Substitutions in a minibinder against a fungal peptidylprolyl isomerase

The target was a peptidylprolyl isomerase from Agaricomycetes incertae sedis.

Target sequence: MGVTIESLANGDGKTFPRKGDTVTIHYVGTLLDGKKFDSSRDRNDPFKTVIGVGKVIKGWDEGVPQLSLGQKAILTATPDYAYGSRGFPPVIPPNSTLKFEVELLKIE

Starting binder sequence: EYTKEEKEELKKEHKKELKKKAFKLLKKRLGFSEEEAKELYEEFEEEYKEELEAFYEEVDPSQYNFQRGIMLSLILELAEKKLKEKQ

Folding the sequences together gives this model.
């Protein structure tokens, strides 16, 4: 339903991001066929953003607040919650469902 | 909402920051010389010229930073291809 969450490793189960918090996240993004389109891990450069305010795709804005500090999870985002009919040529086709393996490293 | 002038300024800022991060990635993480990094970055811009123009025209500037990762990943893919050719 837009974004689903499959936990891979537990977080603390207590500390969750709120709208407007700054989060630091490692992520690996893949198409459904497994092709990687982006990875902060490959660059050793975790991504930092304000969550819940439209600076990232909707799948992250809605999915990341459901993760607790330290949790690893796969977020699966439908196109409407990702890059929609535009996609991101040439890497992400139009109307792509995307998977993000995320690790919530820090909440500020 | 952004004016046309604000969008152009954010585009310029994003391009500058993308180049800065790309050179850092190529030089420090992958061992490229300054000249090799410059050549690879120019190849990236030429290869994806139309996609980059469409991106800056169609994507809301609030999303530029999130989507910079995809551009850096394309640059890394080109760089890895060059390194593989050296084997």
């Amino acid at each position: 339903m837009g974004v689903t969450i499959e936990s891979l490793a537990n977080g603390d189960g207590k500390t969750f991001p709120r709208k407007g918090d700054t989060v630091t996240i490692h992520y690996v993004g893949t198409l459904l066929d497994g092709k990687k389109f982006d990875s902060s891990r490959d660059r050793n450069d975790p991504f930092k953003t304000v969550i819940g305010v439209g600076k990232v795709i909707k799948g992250w804005d809605e999915g990341v607040p459901q993760l607790s500090l330290g949790q690893k999870a796969i977020l699966t985002a439908t196109p409407d919650y990702a890059y929609g009919s535009r996609g991101f040529p040439p890497v992400i086709p139009p109307n792509s469902t995307l998977k993000f393996e995320v690790e919530l490293l820090k909440i500020e | 909402e952004y004016t046309k002038e604000e969008k152009e300024e954010l585009k310029k800022e994003h391009k500058k920051e993308l180049k800065k991060k790309a050179f850092k990635l190529l030089k420090k993480r992958l061992g490229f010389s300054e000249e090799e990094a410059k050549e690879l970055y120019e190849e990236f811009e030429e290869e994806y010229k139309e996609e980059l123009e469409a991106f800056y025209e169609e994507v809301d500037p609030s999303q530029y930073n999130f989507q910079r990762g995809i551009m850096l990943s394309l640059i890394l893919e080109l760089a890895e291809k060059k390194l593989k050719e050296k084997q």

All structures and outcomes here were computed rather than measured, and real binding may differ.

The first variant, K28R in the binder's first helix, left predicted binding about the same. Neither lysine nor arginine made a lasting contact with the target, so this exchange of positive side chains probably mattered little to the interface. The starting design remained the parent sequence.

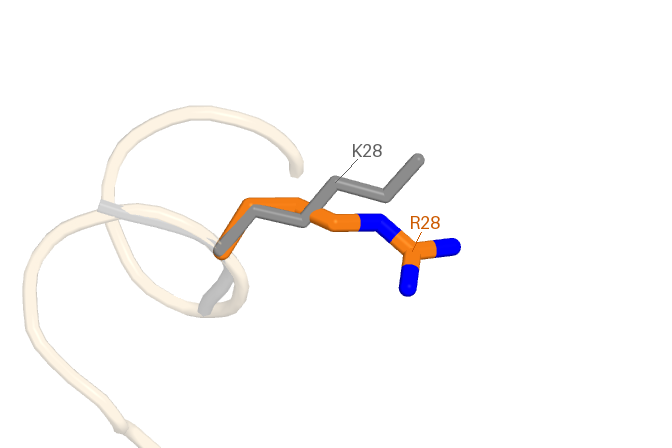
K28R is shown with the old side chain in gray and the new one in orange, with no target residues (blue in the close-ups) near enough to draw. In every panel, a dashed line is a polar contact in that particular model; the text goes by what most predictions agree on, which may be fewer bonds.

With I70Q, in the third helix, predicted affinity fell. Ile70 had rested against the target's Phe37, Asp38, Tyr83, Phe88 and Val91. Glutamine kept the backbone hydrogen bond to Asp38 and added a hydrogen bond to Tyr83, but no longer packed against Tyr83 or Val91. A polar amide seemed a poor trade in such hydrophobic surroundings, and isoleucine stayed.

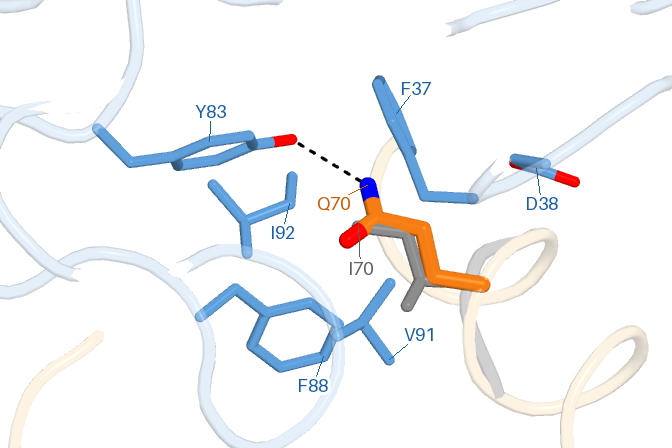
I70Q is shown with target residues Phe37, Asp38, Tyr83, Phe88 and Val91.

F66P+I70V was strongly disfavored by the calculation, which could not place the binder reliably. In the parent sequence, Phe66 of the third helix lay against the target's Phe47, Val56, Ile57 and Trp60. Both substitutions shrank hydrophobic side chains, and proline can also disrupt a helix, but this variant could not separate their effects. It was discarded.

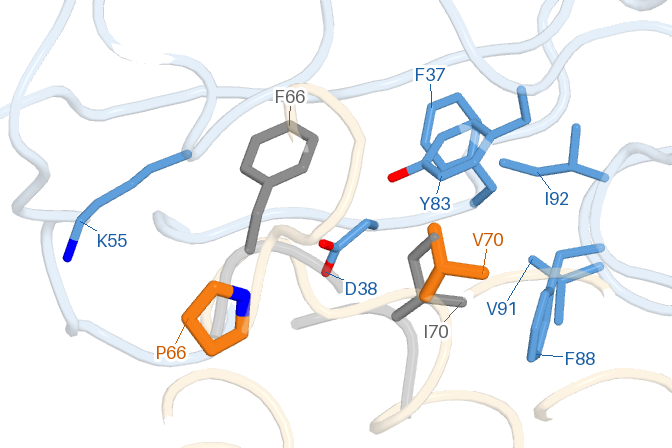
F66P+I70V is shown with target residues including Phe37, Lys55, Tyr83 and Phe88.

Q63M, near the start of the third helix, made little difference to computed binding. Gln63 had hydrogen-bonded to the backbone of the target's Gly54 and Val56. Methionine gave up those bonds, kept the packing against Lys55 and Val56, and reached Ile57, while the binder's Glu51 lost touch with target Pro89. Added nonpolar contact may have offset the losses. The parent sequence was unchanged.

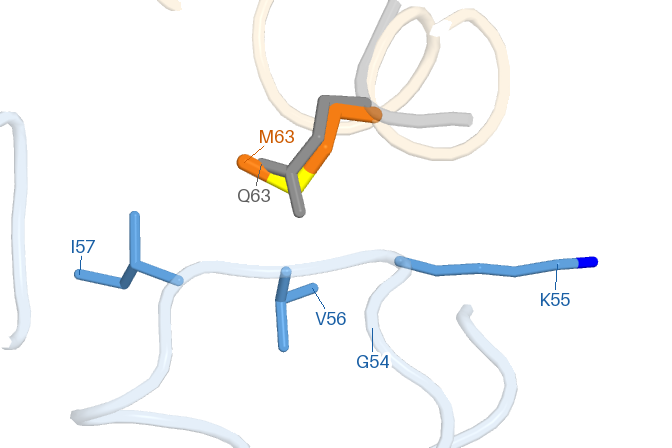
Q63M is shown with target residues Gly54, Lys55, Val56 and Ile57.

F66P alone made predicted binding much weaker and was rejected. Of the target residues that the phenyl ring had touched, proline reached only Val56, and the binder's Gln63 lost its hydrogen bond to that residue's backbone. F66P was therefore enough for a large drop without I70V, whether through lost packing or a strained helix.

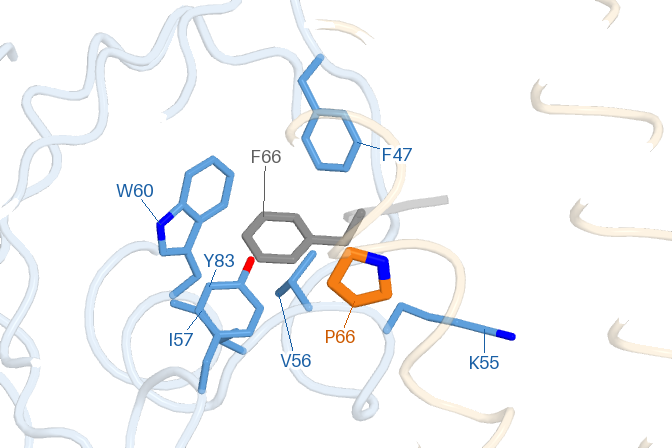
F66P is shown with target residues including Phe47, Val56, Ile57 and Trp60.

F66V also sent computed binding sharply down, leaving no trustworthy model of the complex. Valine is hydrophobic and, unlike proline, keeps its backbone NH. The likeliest common explanation was that neither small residue could fill the space among the target's Phe47, Val56, Ile57 and Trp60. Phe66 was retained.

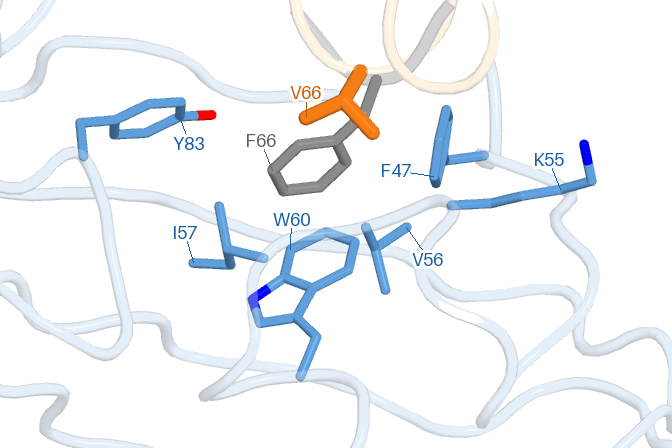
F66V is shown with target residues including Phe47, Val56, Ile57 and Trp60.

Next door in the third helix, N65Y was expected to give a much weaker binder and was dropped. Asn65 had only grazed the target's Phe47, whereas tyrosine packed against it, and the binder's Glu58 gained packing against target Arg86. These contacts did not explain the result, a reminder that extra contact need not improve a design.

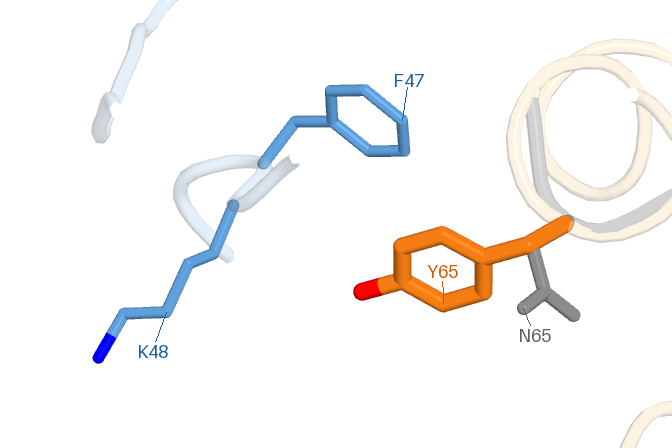
N65Y is shown with target residues Phe47 and Lys48.

Under Q67Y+I70L, predicted affinity held roughly steady. Tyr67, in the third helix, lay against the target's Tyr83 and Phe88 as glutamine had. Leu70 kept most of isoleucine's contacts but touched Ile92 instead of Val91, and the binder's Phe66 reached Tyr83. Meanwhile, the binder's Gly69 and Ser73 lost their hydrogen bonds to target Arg43, and Glu51 lost its contact with Pro89. Gains and losses may have balanced, and the pair was not adopted.

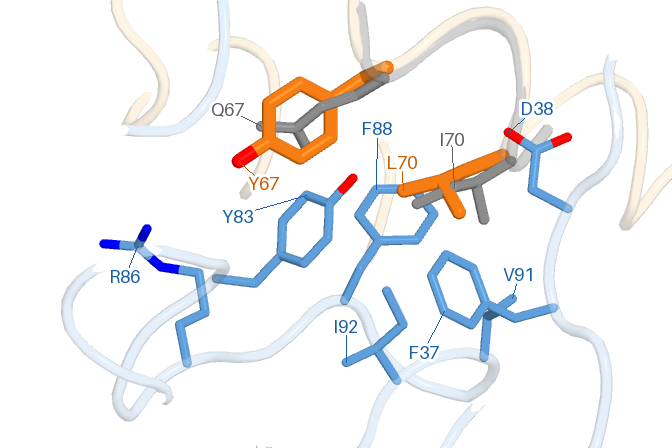
Q67Y+I70L is shown with target residues including Phe37, Tyr83, Phe88, Val91 and Ile92.

V59W+I70R caused a steep fall in predicted affinity, and the binder's position became uncertain. Val59, in the loop before the third helix, had packed against the target's Arg86. Tryptophan may have been too bulky there, or arginine's charge may have clashed with the hydrophobic surroundings of position 70. Neither was tested alone, and neither was kept.

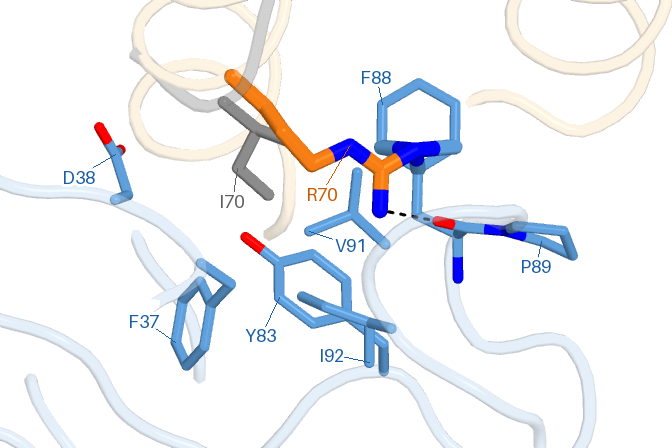
I70R is shown with target residues including Phe37, Asp38, Tyr83 and Phe88.

For M71A, in the third helix, computed binding went down markedly. Met71 had leaned on the target's Phe88, but alanine made no persistent target contact, and the binder's Phe55 lost its hold on Phe88 too. The long side chain may have supported the binder's packing around that ring, so methionine stayed.

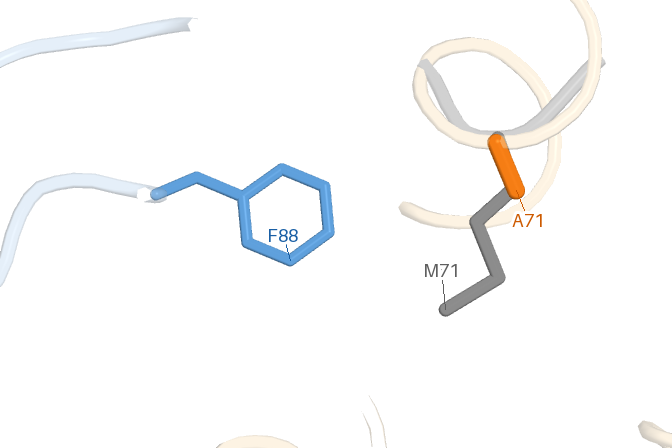
M71A is shown with target residue Phe88.

E51D+Q63M left predicted binding essentially level. In the second helix, the shorter Asp51 touched the target's Pro90 where glutamate had touched Pro89. Met63 again exchanged hydrogen bonds for contact with Ile57. The binder's Met71 came away from Phe88, suggesting that losing this contact was not the whole story of M71A. The parent sequence stood.

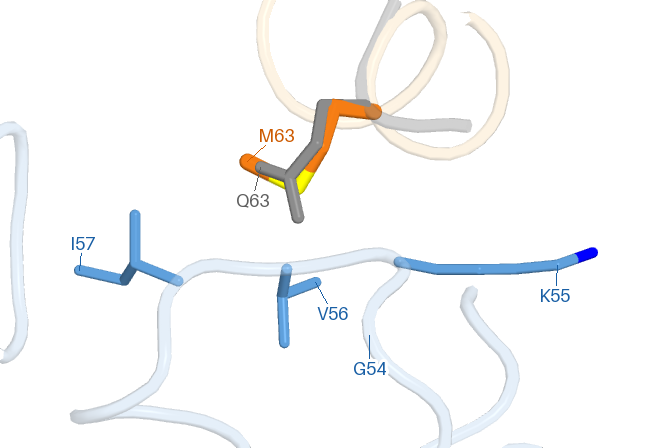
Q63M is shown with target residues Gly54, Lys55, Val56 and Ile57.

S62V, at the start of the third helix, was neither favored nor disfavored by the calculation. Serine had only brushed the target's Gly54 and Lys55, while valine packed against Lys55. This peripheral contact apparently added little, and it was not carried forward.

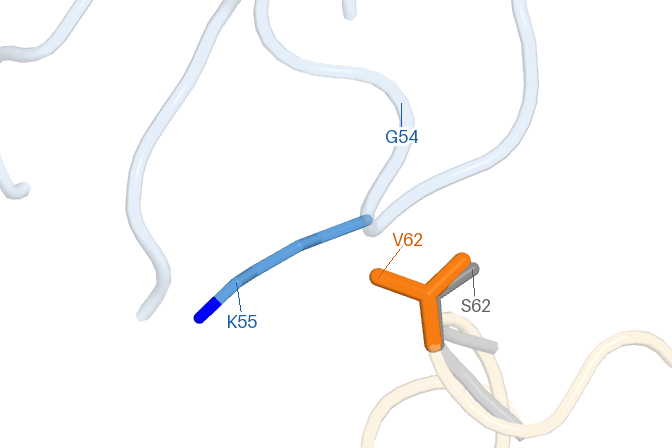
S62V is shown with target residues Gly54 and Lys55.

With N65F+F66N, predicted binding was far weaker, and no dependable bound arrangement emerged. The variant put an aromatic ring at position 65 and replaced the well-packed Phe66 with a small polar residue. Each change resembled an earlier costly one, so either could have been responsible. Both were set aside.

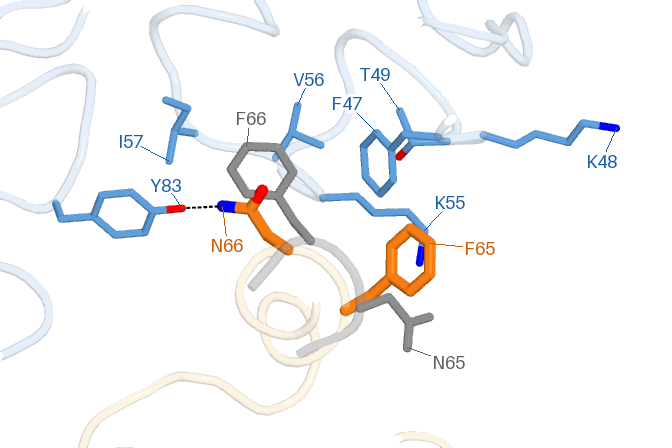
N65F+F66N is shown with target residues including Phe47, Lys48, Val56 and Ile57.

E51N raised predicted affinity. Glu51 had packed against the target's Pro89, whereas asparagine only skimmed Arg86, Pro89 and Pro90, so added packing was not the explanation. Since the similarly sized aspartate had brought no gain alongside Q63M, removing negative charge beside the nonpolar prolines may have helped. This variant became the parent sequence.

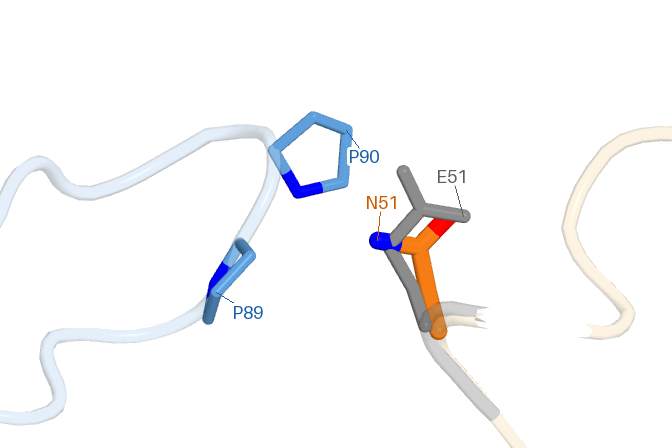
E51N is shown with target residues Pro89 and Pro90.

Y48L+F55Y, both in the second helix, lowered computed binding and was not retained. Leu48 still met the target's Pro90 and Tyr55 still met Phe88. Elsewhere, the binder's Ile70 regained contact with Val91, while Val59 lost contact with Arg86. These modest shifts did not reveal which substitution was costly.

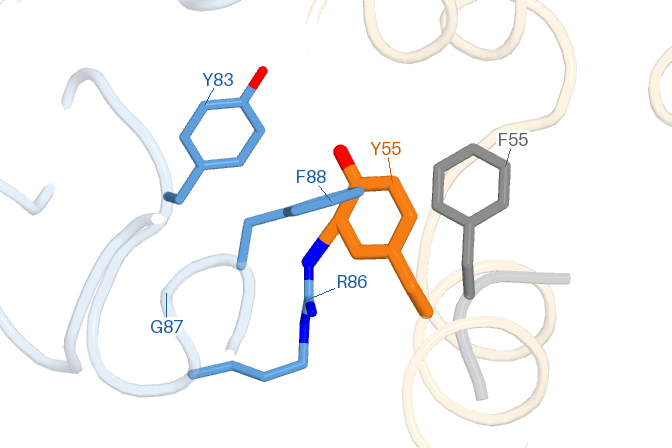
F55Y is shown with target residues Tyr83, Arg86, Gly87 and Phe88.

N51F+Q67D was expected to bind much more weakly and was discarded. Phe51 spread over the target's Phe88, Pro89 and Pro90, while Asp67 hydrogen-bonded to Tyr83 but lost Phe88. The binder's Phe66 and Ile70 gained contact with Phe100 and Val91, respectively. However, its Val59 left Arg86, and its Gln63 lost the hydrogen bonds to Gly54 and Val56. The binder may have shifted unfavorably, though neither substitution could be singled out.

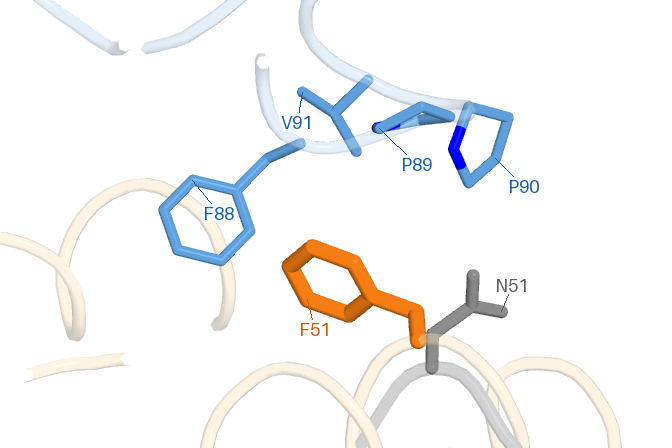
N51F is shown with target residues Phe88, Pro89, Pro90 and Val91.

Q63M+Q67D made predicted binding stronger and became the new parent sequence. Met63 traded glutamine's hydrogen bonds for packing against the target's Ile57, keeping Val56. Asp67 added a hydrogen bond to Tyr83 while still touching Tyr83 and Phe88. The binder's Phe66 reached Phe100, although Met71 slipped off Phe88. A carboxylate is a good acceptor for a tyrosine hydroxyl, and Q63M had earlier been neutral, but Q67D was never tested alone, so the gain belonged to the pair. The result also cast suspicion on N51F in the preceding variant.

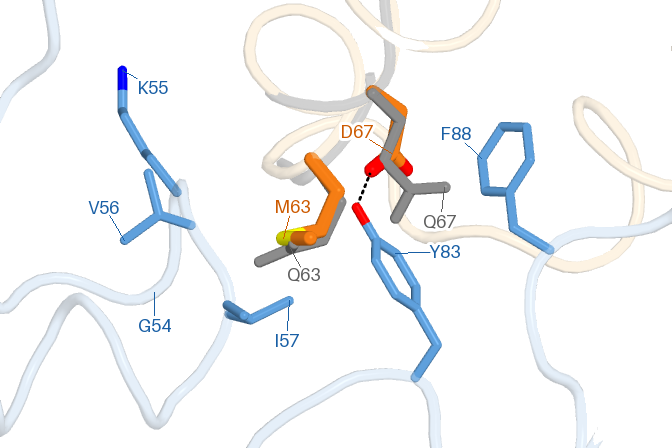
Q63M+Q67D is shown with target residues including Val56, Ile57, Tyr83 and Phe88.

L72F, in the third helix, was disfavored by the calculation. Phenylalanine lay against the target's Arg43 just as leucine had, but the binder's Val59 lost contact with Arg86. The larger ring may have nudged the binder out of position, although the local contacts gave no clear reason. Leucine was kept.

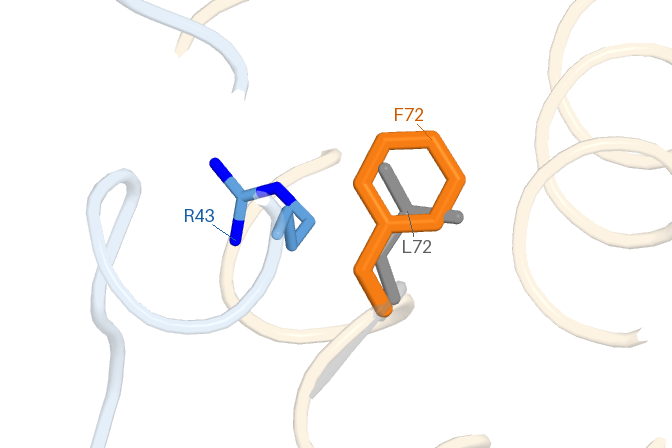
L72F is shown with target residue Arg43.

With F55Y on its own, predicted affinity rose, and the substitution was adopted. Tyrosine preserved the aromatic packing against the target's Phe88, and the binder's Met71 returned to that ring. The hydroxyl made no evident hydrogen bond to the target, so the benefit may have come from subtler packing. In hindsight, Y48L looked the likelier burden in Y48L+F55Y, although the parent sequence had changed in between.

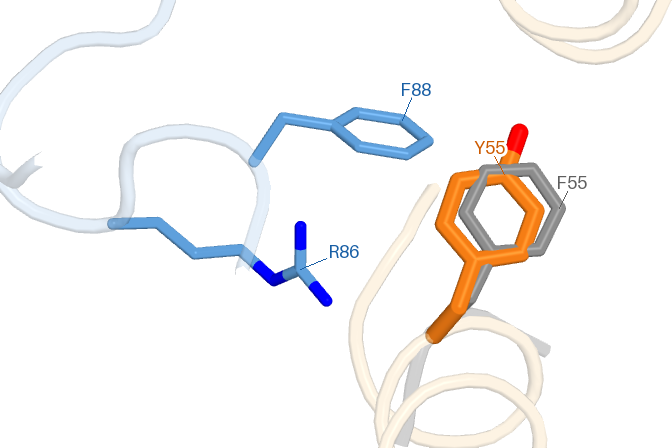
F55Y is shown with target residues Arg86 and Phe88.

This variant, carrying E51N+F55Y+Q63M+Q67D, was the best overall. Its predicted binding was far stronger than that of the starting design, and its interface was modelled with confidence.

Final binder sequence: EYTKEEKEELKKEHKKELKKKAFKLLKKRLGFSEEEAKELYEEFEEEYKENLEAYYEEVDPSMYNFDRGIMLSLILELAEKKLKEKQ

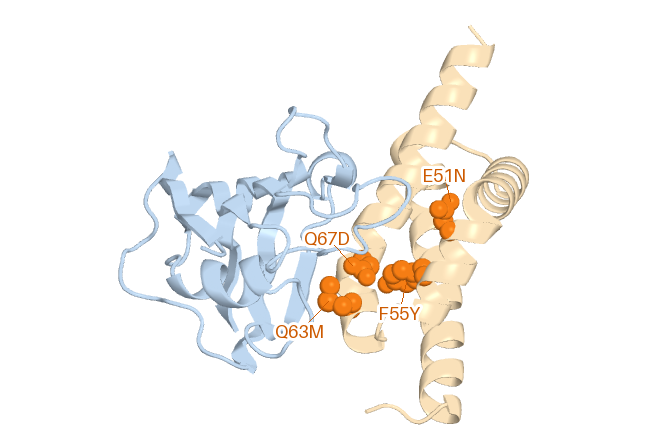
The final complex is shown with the target in pale blue, the binder in pale orange and the side chains that differ from the start as orange spheres.

Taken together, the predictions favored a binder anchored by hydrophobic side chains on its third helix. Position 66 called for phenylalanine, which finally lay among the target's Phe47, Val56, Ile57, Trp60, Tyr83 and Phe100. Position 70 suited isoleucine against Phe37, Tyr83, Phe88 and Val91, with leucine tolerated alongside Q67Y. Around target Phe88, the calculation preferred methionine to alanine at 71 and, in the last parent sequence, tyrosine to phenylalanine at 55. It also favored Met63 beside Val56 and Ile57 together with Asp67 hydrogen-bonded to Tyr83, and a small, neutral asparagine at 51 beside Pro90.

The final model also retained polar contacts whose importance was not tested directly. The binder's Lys21 and Glu58 formed salt bridges with target Asp45 and Arg86, and its Gly69, Ile70 and Ser73 supplied hydrogen bonds to Asp38 and Arg43.

The predictions argued against small residues at 66 or 71, a polar residue at 70, and aromatic rings at 65 or 72. On less direct evidence, they also discouraged a bulky ring at 51 and replacing Tyr48 with leucine. They favored preserving the fit of these central residues over simply adding contacts around them.